Side-chain replacements in a nanobody against an FDX-ACB domain

The target was the FDX-ACB domain of the phenylalanine–tRNA ligase beta subunit from Staphylococcus haemolyticus.

Target sequence: PKFPGVTRDIALEVNHDVPSSELKQIIHNNGEDILQSTLVFDVYEGEHLEKGKKSVAIRLNYLDTEDTLTDERVSKIHDKILEALQAQGATIR

Starting nanobody, numbered sequentially rather than by an antibody scheme: QLQLVESGGGLVQAGGSMRLSCAASRNIFDYVMGWHRQAPGKQRELVAKIGLLSSDYADSVKGRFTISRDNTKNTVYLQMNSLKVEDTAVYYCAAEFVITGVLYWGQGTQVTVSS

Predicted structure:
């Protein structure tokens, strides 16, 4: 790509039976034109979590193919994604 | 407009079980669905709610009630076990649109628990 991307990692506490596809759908519905990809890279269901919950780590890659992304623009979209996840019941870790 | 239709209420003996259903008139993917109840002379209170990512319950019903949703049928359920007389109320289905926070309500279904 002509311009650098921005990567952000998040960890979400959700019910253990939530498929990754539903997480990705919420994220992509709120990522507008700069969210290029998401990758689930870790799932944890052990101690330190409430029974019936899991922690899912997701890497979000932001890219604007026409310009260099500003921190402000990434933060606005990233916060929108986090708010949508929280509205559906996720706890952001 | 989202319309919600409850069913499944009625009379049940204490200790018994009952399942409420709530059919939505359109896709519920972007809604937090819930059940509220109102006993005579009391304010309406949240019983349980369910988004795509988690569910939550009032302390008074934890372990006895289970909320679930089937997005393919646009339907939300409340399974009520170990019913008590104090669970007697009109139960309302609710949907909160996650983008705007607008709430939609069903007409309510009466649940009466007799001793």

All structures and binding effects described here were inferred by computation, and none was measured.

Round 1. The starting design was the parent for D30→N + L52→V + S55→T + I99→L. L52 lay against target I26 and Q88, D30 and S55 grazed target Q88 and N15, respectively, and I99 had no stable contact. Predicted binding was about the same, and the parent was kept. V52 preserved the leucine's packing and backbone hydrogen bonds, suggesting that a smaller aliphatic side chain sufficed here.

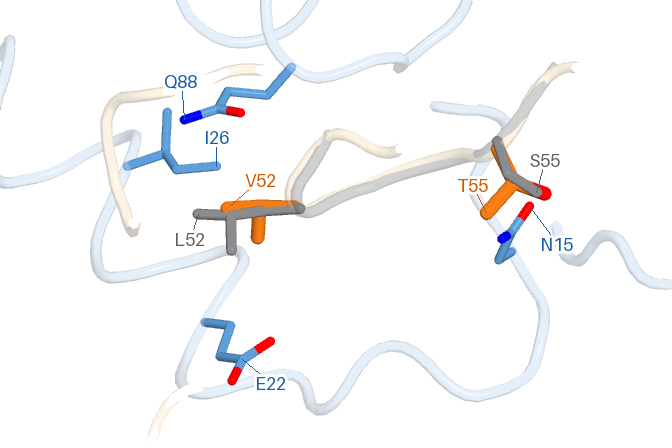
L52→V + S55→T, with old side chains in gray, new ones in orange and target N15, E22, I26 and Q88 in blue. Here and below, any dashes link polar atoms that lie close in one sampled model; the description keeps to bonds found in a majority of the models.

Round 2. L53→M replaced a CDR2 leucine nestled among target V14, L23, I26, L85 and Q88 to A90. The variant was predicted to bind worse and was dropped. It could not be placed reliably on the target; flexible methionine may have fitted this largely hydrophobic patch less well than branched leucine.

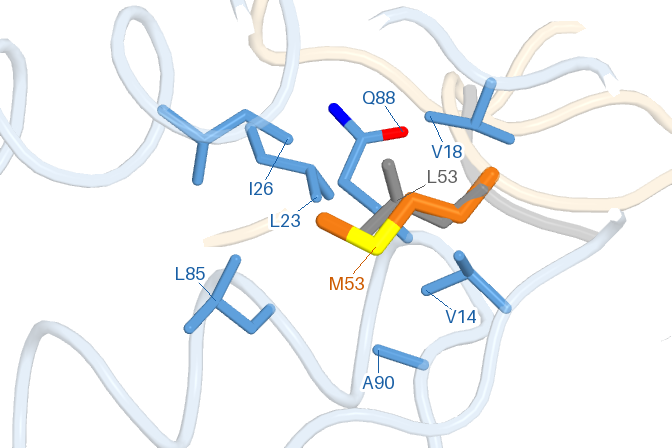
L53→M with target V14, L23, I26, L85 and Q88.

Round 3. S54→H replaced a CDR2 serine that touched target G89 and hydrogen-bonded to its backbone. This was predicted to diminish binding, so serine stayed. No dependable binding geometry emerged, perhaps because histidine gave up the hydrogen bond without supplying compensating packing.

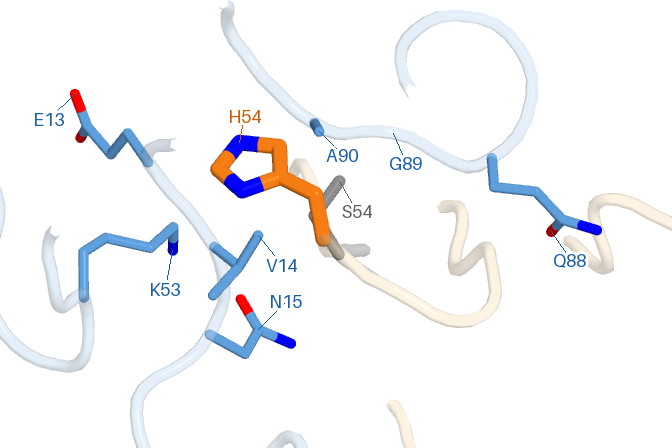
S54→H with target N15, K53, Q88 and G89.

Round 4. In D30→N + S54→Y + I99→L + T100→S, only S54 had a substantial contact to lose, with target G89. The combination was predicted to bind more tightly and became the parent. Y54 rested on target Q88 and G89, N30 hydrogen-bonded to target N29, and L99 reached target K80. Binder F29 gained packing against target I26 and N29, while L52 and L53 each lost a backbone hydrogen bond. Tyrosine's broad ring may have covered the helix end better than serine or histidine, but no replacement was isolated.

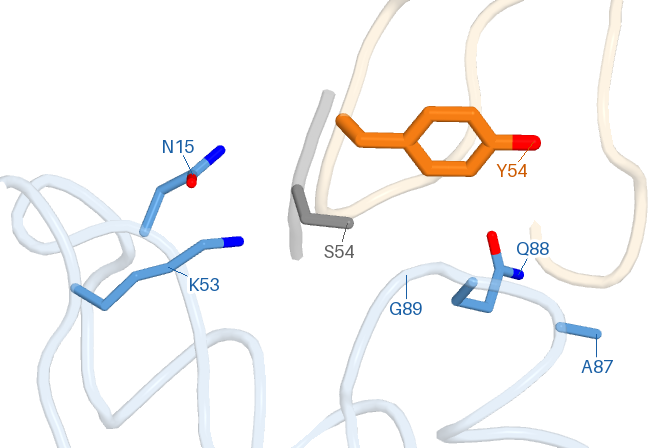
S54→Y with target N15, A87, Q88 and G89.

Round 5. N30→K + V32→S + L52→F + L99→Q altered residues that bonded to target N29, grazed A87 and Q88, lay against I26 and Q88, and touched K80, respectively. Predicted binding was far weaker, and the parent stood. The model gave no trustworthy contacts. Crowding by phenylalanine or loss of the asparagine's hydrogen bond could have contributed.

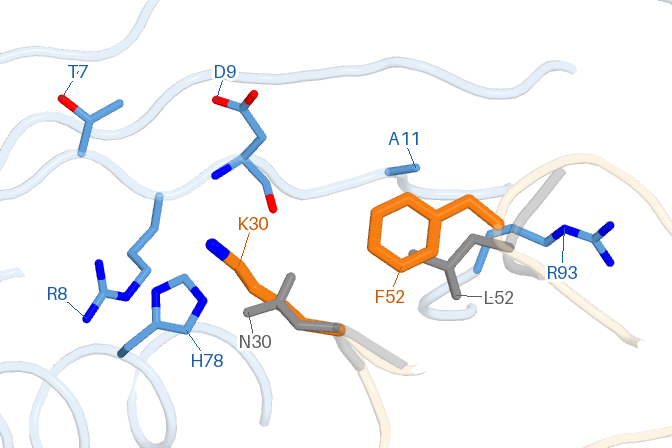
L52→F + N30→K, with the parent overlaid on the new pose, near target T7, R8, D9 and R93.

Round 6. F29→N + N30→H + L53→S + L99→F touched all three CDRs. F29 and N30 had engaged the target helix at Q25, I26 and N29, L53 the patch around target L23, and L99 target K80. The set was predicted to be strongly deleterious and was discarded. Its placement was uncertain, possibly because several anchoring points changed together.

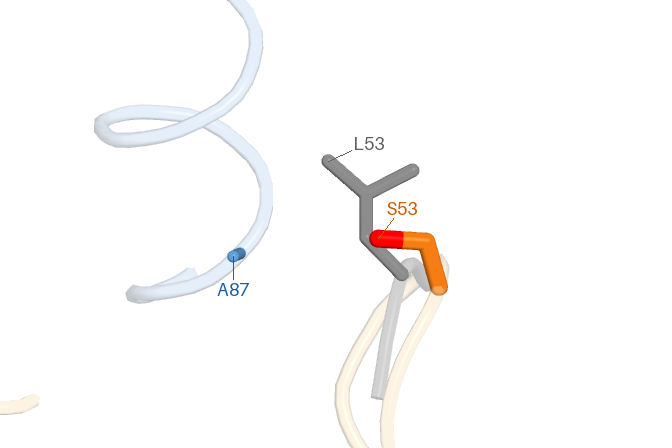
L53→S, with the parent overlaid on the new pose, near target A87.

Round 7. N30→H + G51→T + L52→R + V98→H changed the partner of target N29 and three residues around target Q88, including V98, which also covered target A84 and A87. Predicted binding was essentially unchanged, and the parent was retained. The nanobody adopted a different pose, with H30 and H98 hydrogen-bonded to target D42, R52 salt-bridged to it, and T51 against target F41. The result therefore did not show that the original site tolerated these residues.

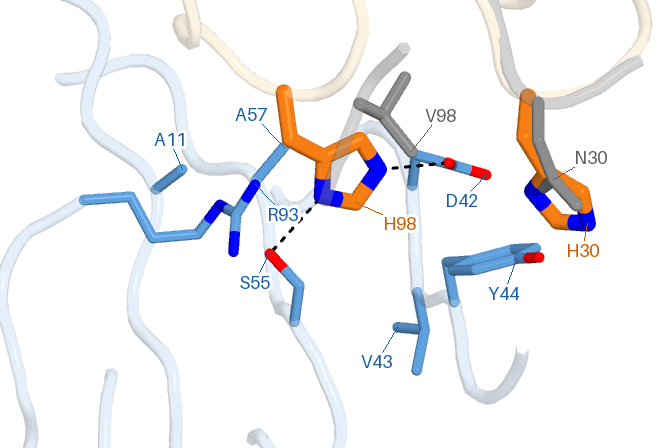
V98→H + N30→H, with the parent overlaid on the new pose, near target D42, Y44, S55 and A57.

Round 8. D56→E lengthened an acidic CDR2 residue that had no persistent target contact. It was predicted to be neutral and was not adopted. Binder L53 gained a contact with target V18, but E56 remained unengaged, which probably explained the lack of effect.

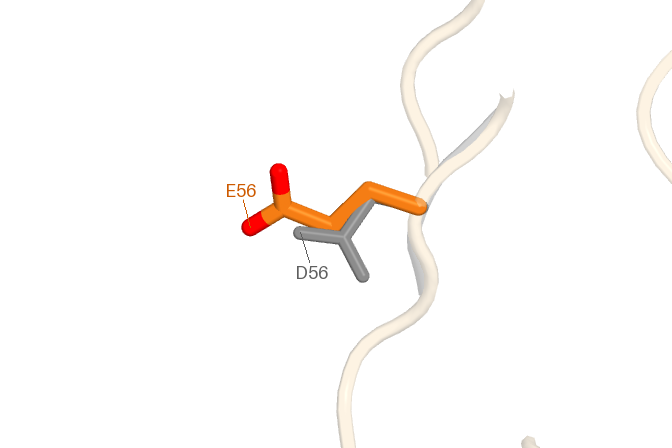
D56→E, with no target residue close enough to draw.

Round 9. D56→E + E96→T + F97→H + V102→E combined that replacement with three in CDR3, all at positions lacking stable target contacts. The variant was predicted to bind better and became the parent. The new residues did not engage the target either, so contacts did not explain the gain. An effect on CDR3 conformation was possible.

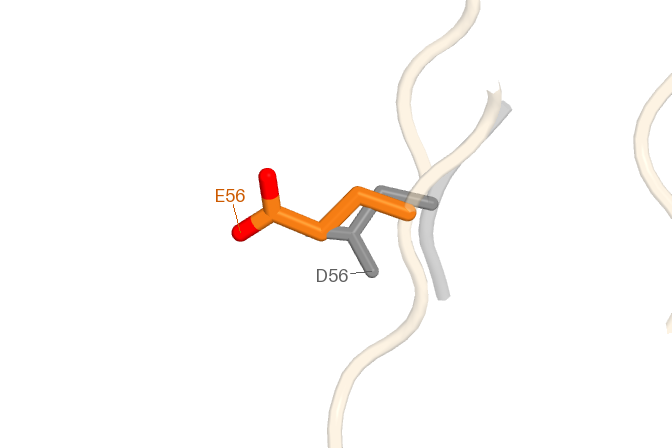
D56→E, with no target residue within drawing range.

Round 10. Y54→S + L99→I + S100→T + E102→V restored four starting residues. Y54 had covered target Q88 and G89, and L99 now lay along target K80, E83 and A84; the other two had no lasting contacts. The reversion was predicted to bind much more weakly and was rejected. S54 regained its hydrogen bond, and binder L52 and L53 recovered their backbone bonds, but I99 disengaged and binder F29 lost its packing on target Q25, I26 and N29. Packing across both helices thus appeared to outweigh the recovered bonds in this variant.

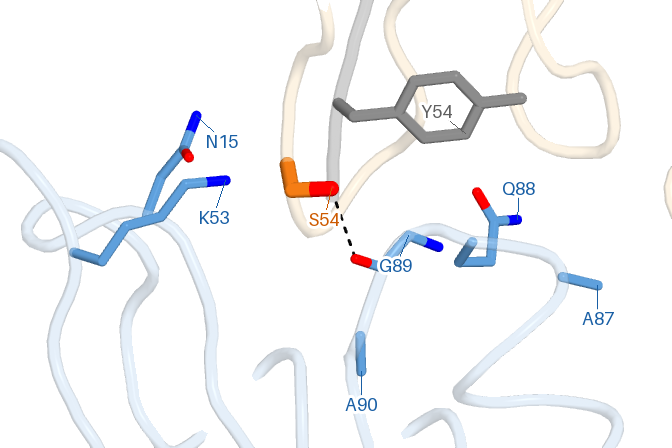
Y54→S with target N15, Q88, G89 and A90.

Round 11. L103→T placed a smaller, polar residue at a CDR3 position with no consistent target contact. It was predicted to boost binding and was carried forward. T103 also stayed off the target, while binder L53 gained target V18. That same contact had brought no benefit in round 8, so the cause remained unclear.

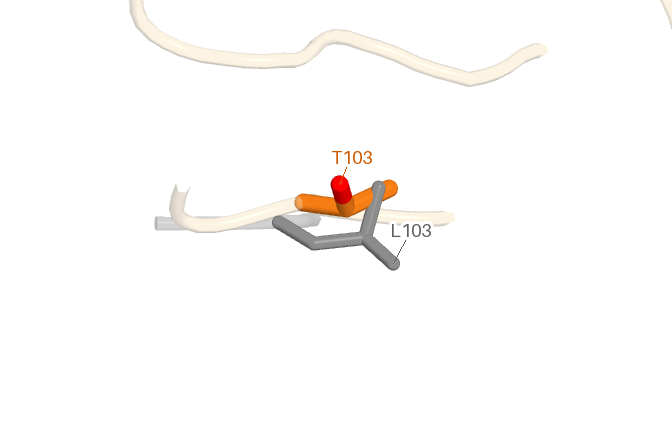
L103→T, with no target residue near enough to show.

Round 12. L53→S alone removed the leucine lying among target V18, E22, L23, I26 and Q88 to A90. Predicted binding stayed about level, and the parent kept its leucine. S53 touched target V14 and G89 and formed hydrogen bonds with target N15, while binder Y31 and L52 added backbone bonds to target Q88. CDR1 lost contacts with target I26 and N29. The polar bonds may have offset these losses, using a hydroxyl that methionine lacked in round 2, although the parents also differed.

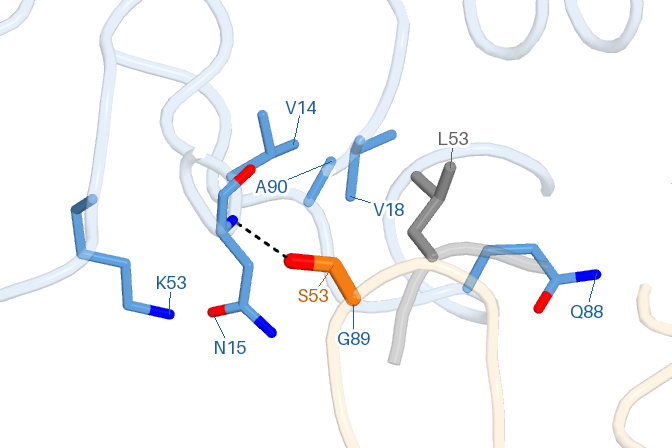
L53→S with target V14, N15, Q88 and G89.

Round 13. G51→N + L52→T + V98→S + L99→Y replaced a glycine grazing target Q88 and three aliphatic residues that together covered target I26, K80, A84, A87 and Q88. The set was predicted to diminish binding sharply and was not kept. No reliable complex was obtained. The more polar side chains may have suited these helix surfaces poorly, or position 51 may have lacked room.

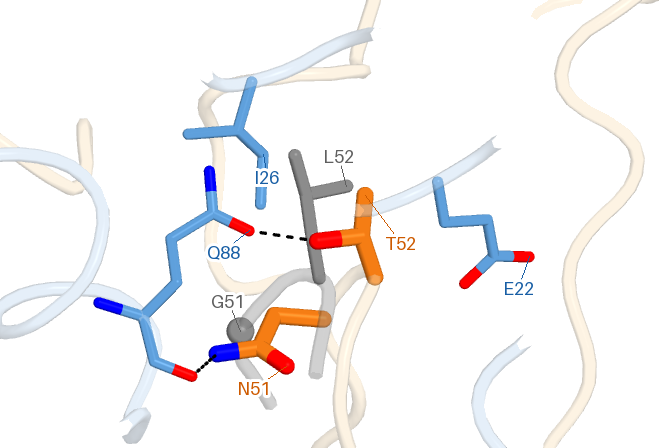
L52→T + G51→N with target E22, I26 and Q88.

Round 14. N30→G removed the CDR1 side chain that hydrogen-bonded to target N29. This single replacement was predicted to be highly deleterious, and asparagine was retained. The variant had no well-defined placement. Because round 12 had lost the same bond without a net penalty, glycine's added flexibility may also have unsettled the loop.

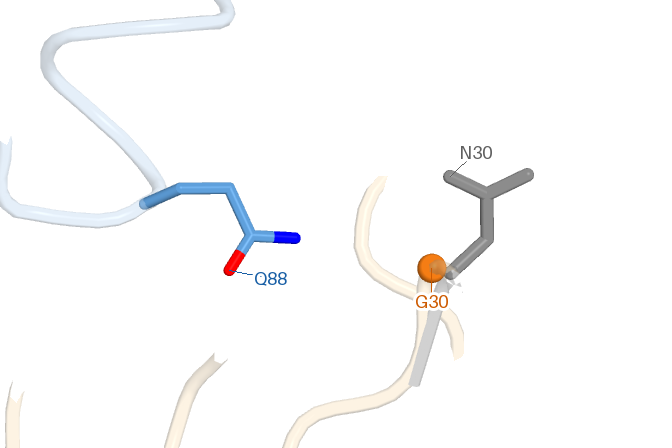
N30→G, with the parent overlaid on the new pose, near target Q88.

Round 15. L52→V + S55→T + T96→E + E102→R changed the leucine against target I26 and Q88 and three residues without stable contacts. The variant was predicted to bind far worse and was set aside. Its contacts could not be assigned with confidence. The first two replacements had been tolerated in round 1, which tentatively implicated the charge changes in CDR3.

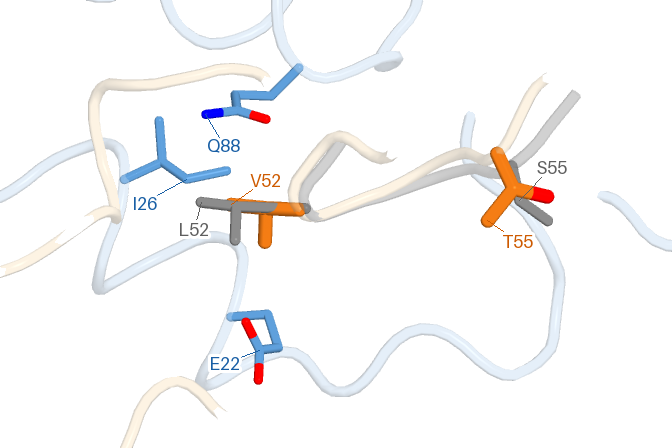
L52→V + S55→T with target E22, I26 and Q88.

The best design came from round 11 and carried D30→N + S54→Y + D56→E + E96→T + F97→H + I99→L + T100→S + V102→E + L103→T. Its predicted binding was far stronger than that of the start, with moderate confidence in the modelled interface.

Final sequence: QLQLVESGGGLVQAGGSMRLSCAASRNIFNYVMGWHRQAPGKQRELVAKIGLLYSEYADSVKGRFTISRDNTKNTVYLQMNSLKVEDTAVYYCAATHVLSGETYWGQGTQVTVSS

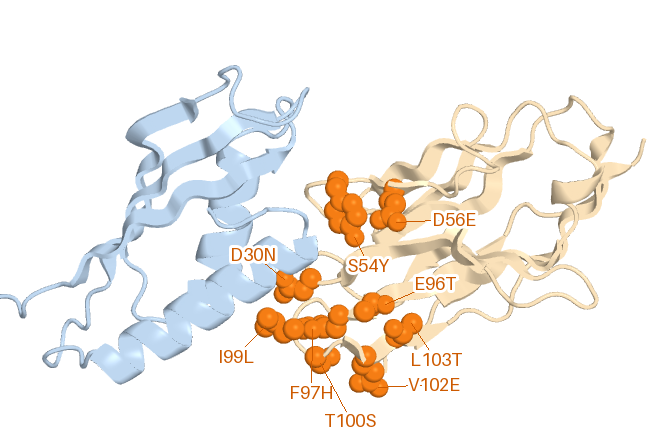
The final complex, with the target in pale blue, the nanobody in pale orange and side chains differing from the start as orange spheres.

Overall, the predictions favored a binder spanning the target helices around I26 and A84, with backbone hydrogen bonds from binder positions 29, 52 and 53 to target Q88. In CDR1, they favored aromatic F29 against target Q25, I26 and N29, and the N30 amide bonded to target N29. In CDR2, they favored an aliphatic residue at 52, leucine or a hydrogen-bonding serine at 53, and tyrosine at 54 over target Q88 and G89. In CDR3, they favored aliphatic V98 and L99 along the target helix from K80 to Q88, with polar residues at the noncontacting positions 96, 97, 102 and 103. Support for many of these choices, including Y54 and L99, came only from combined replacements. The predictions argued against glycine at 30, methionine at 53, histidine at 54, and combinations that traded several hydrophobic contact residues for polar ones at this site.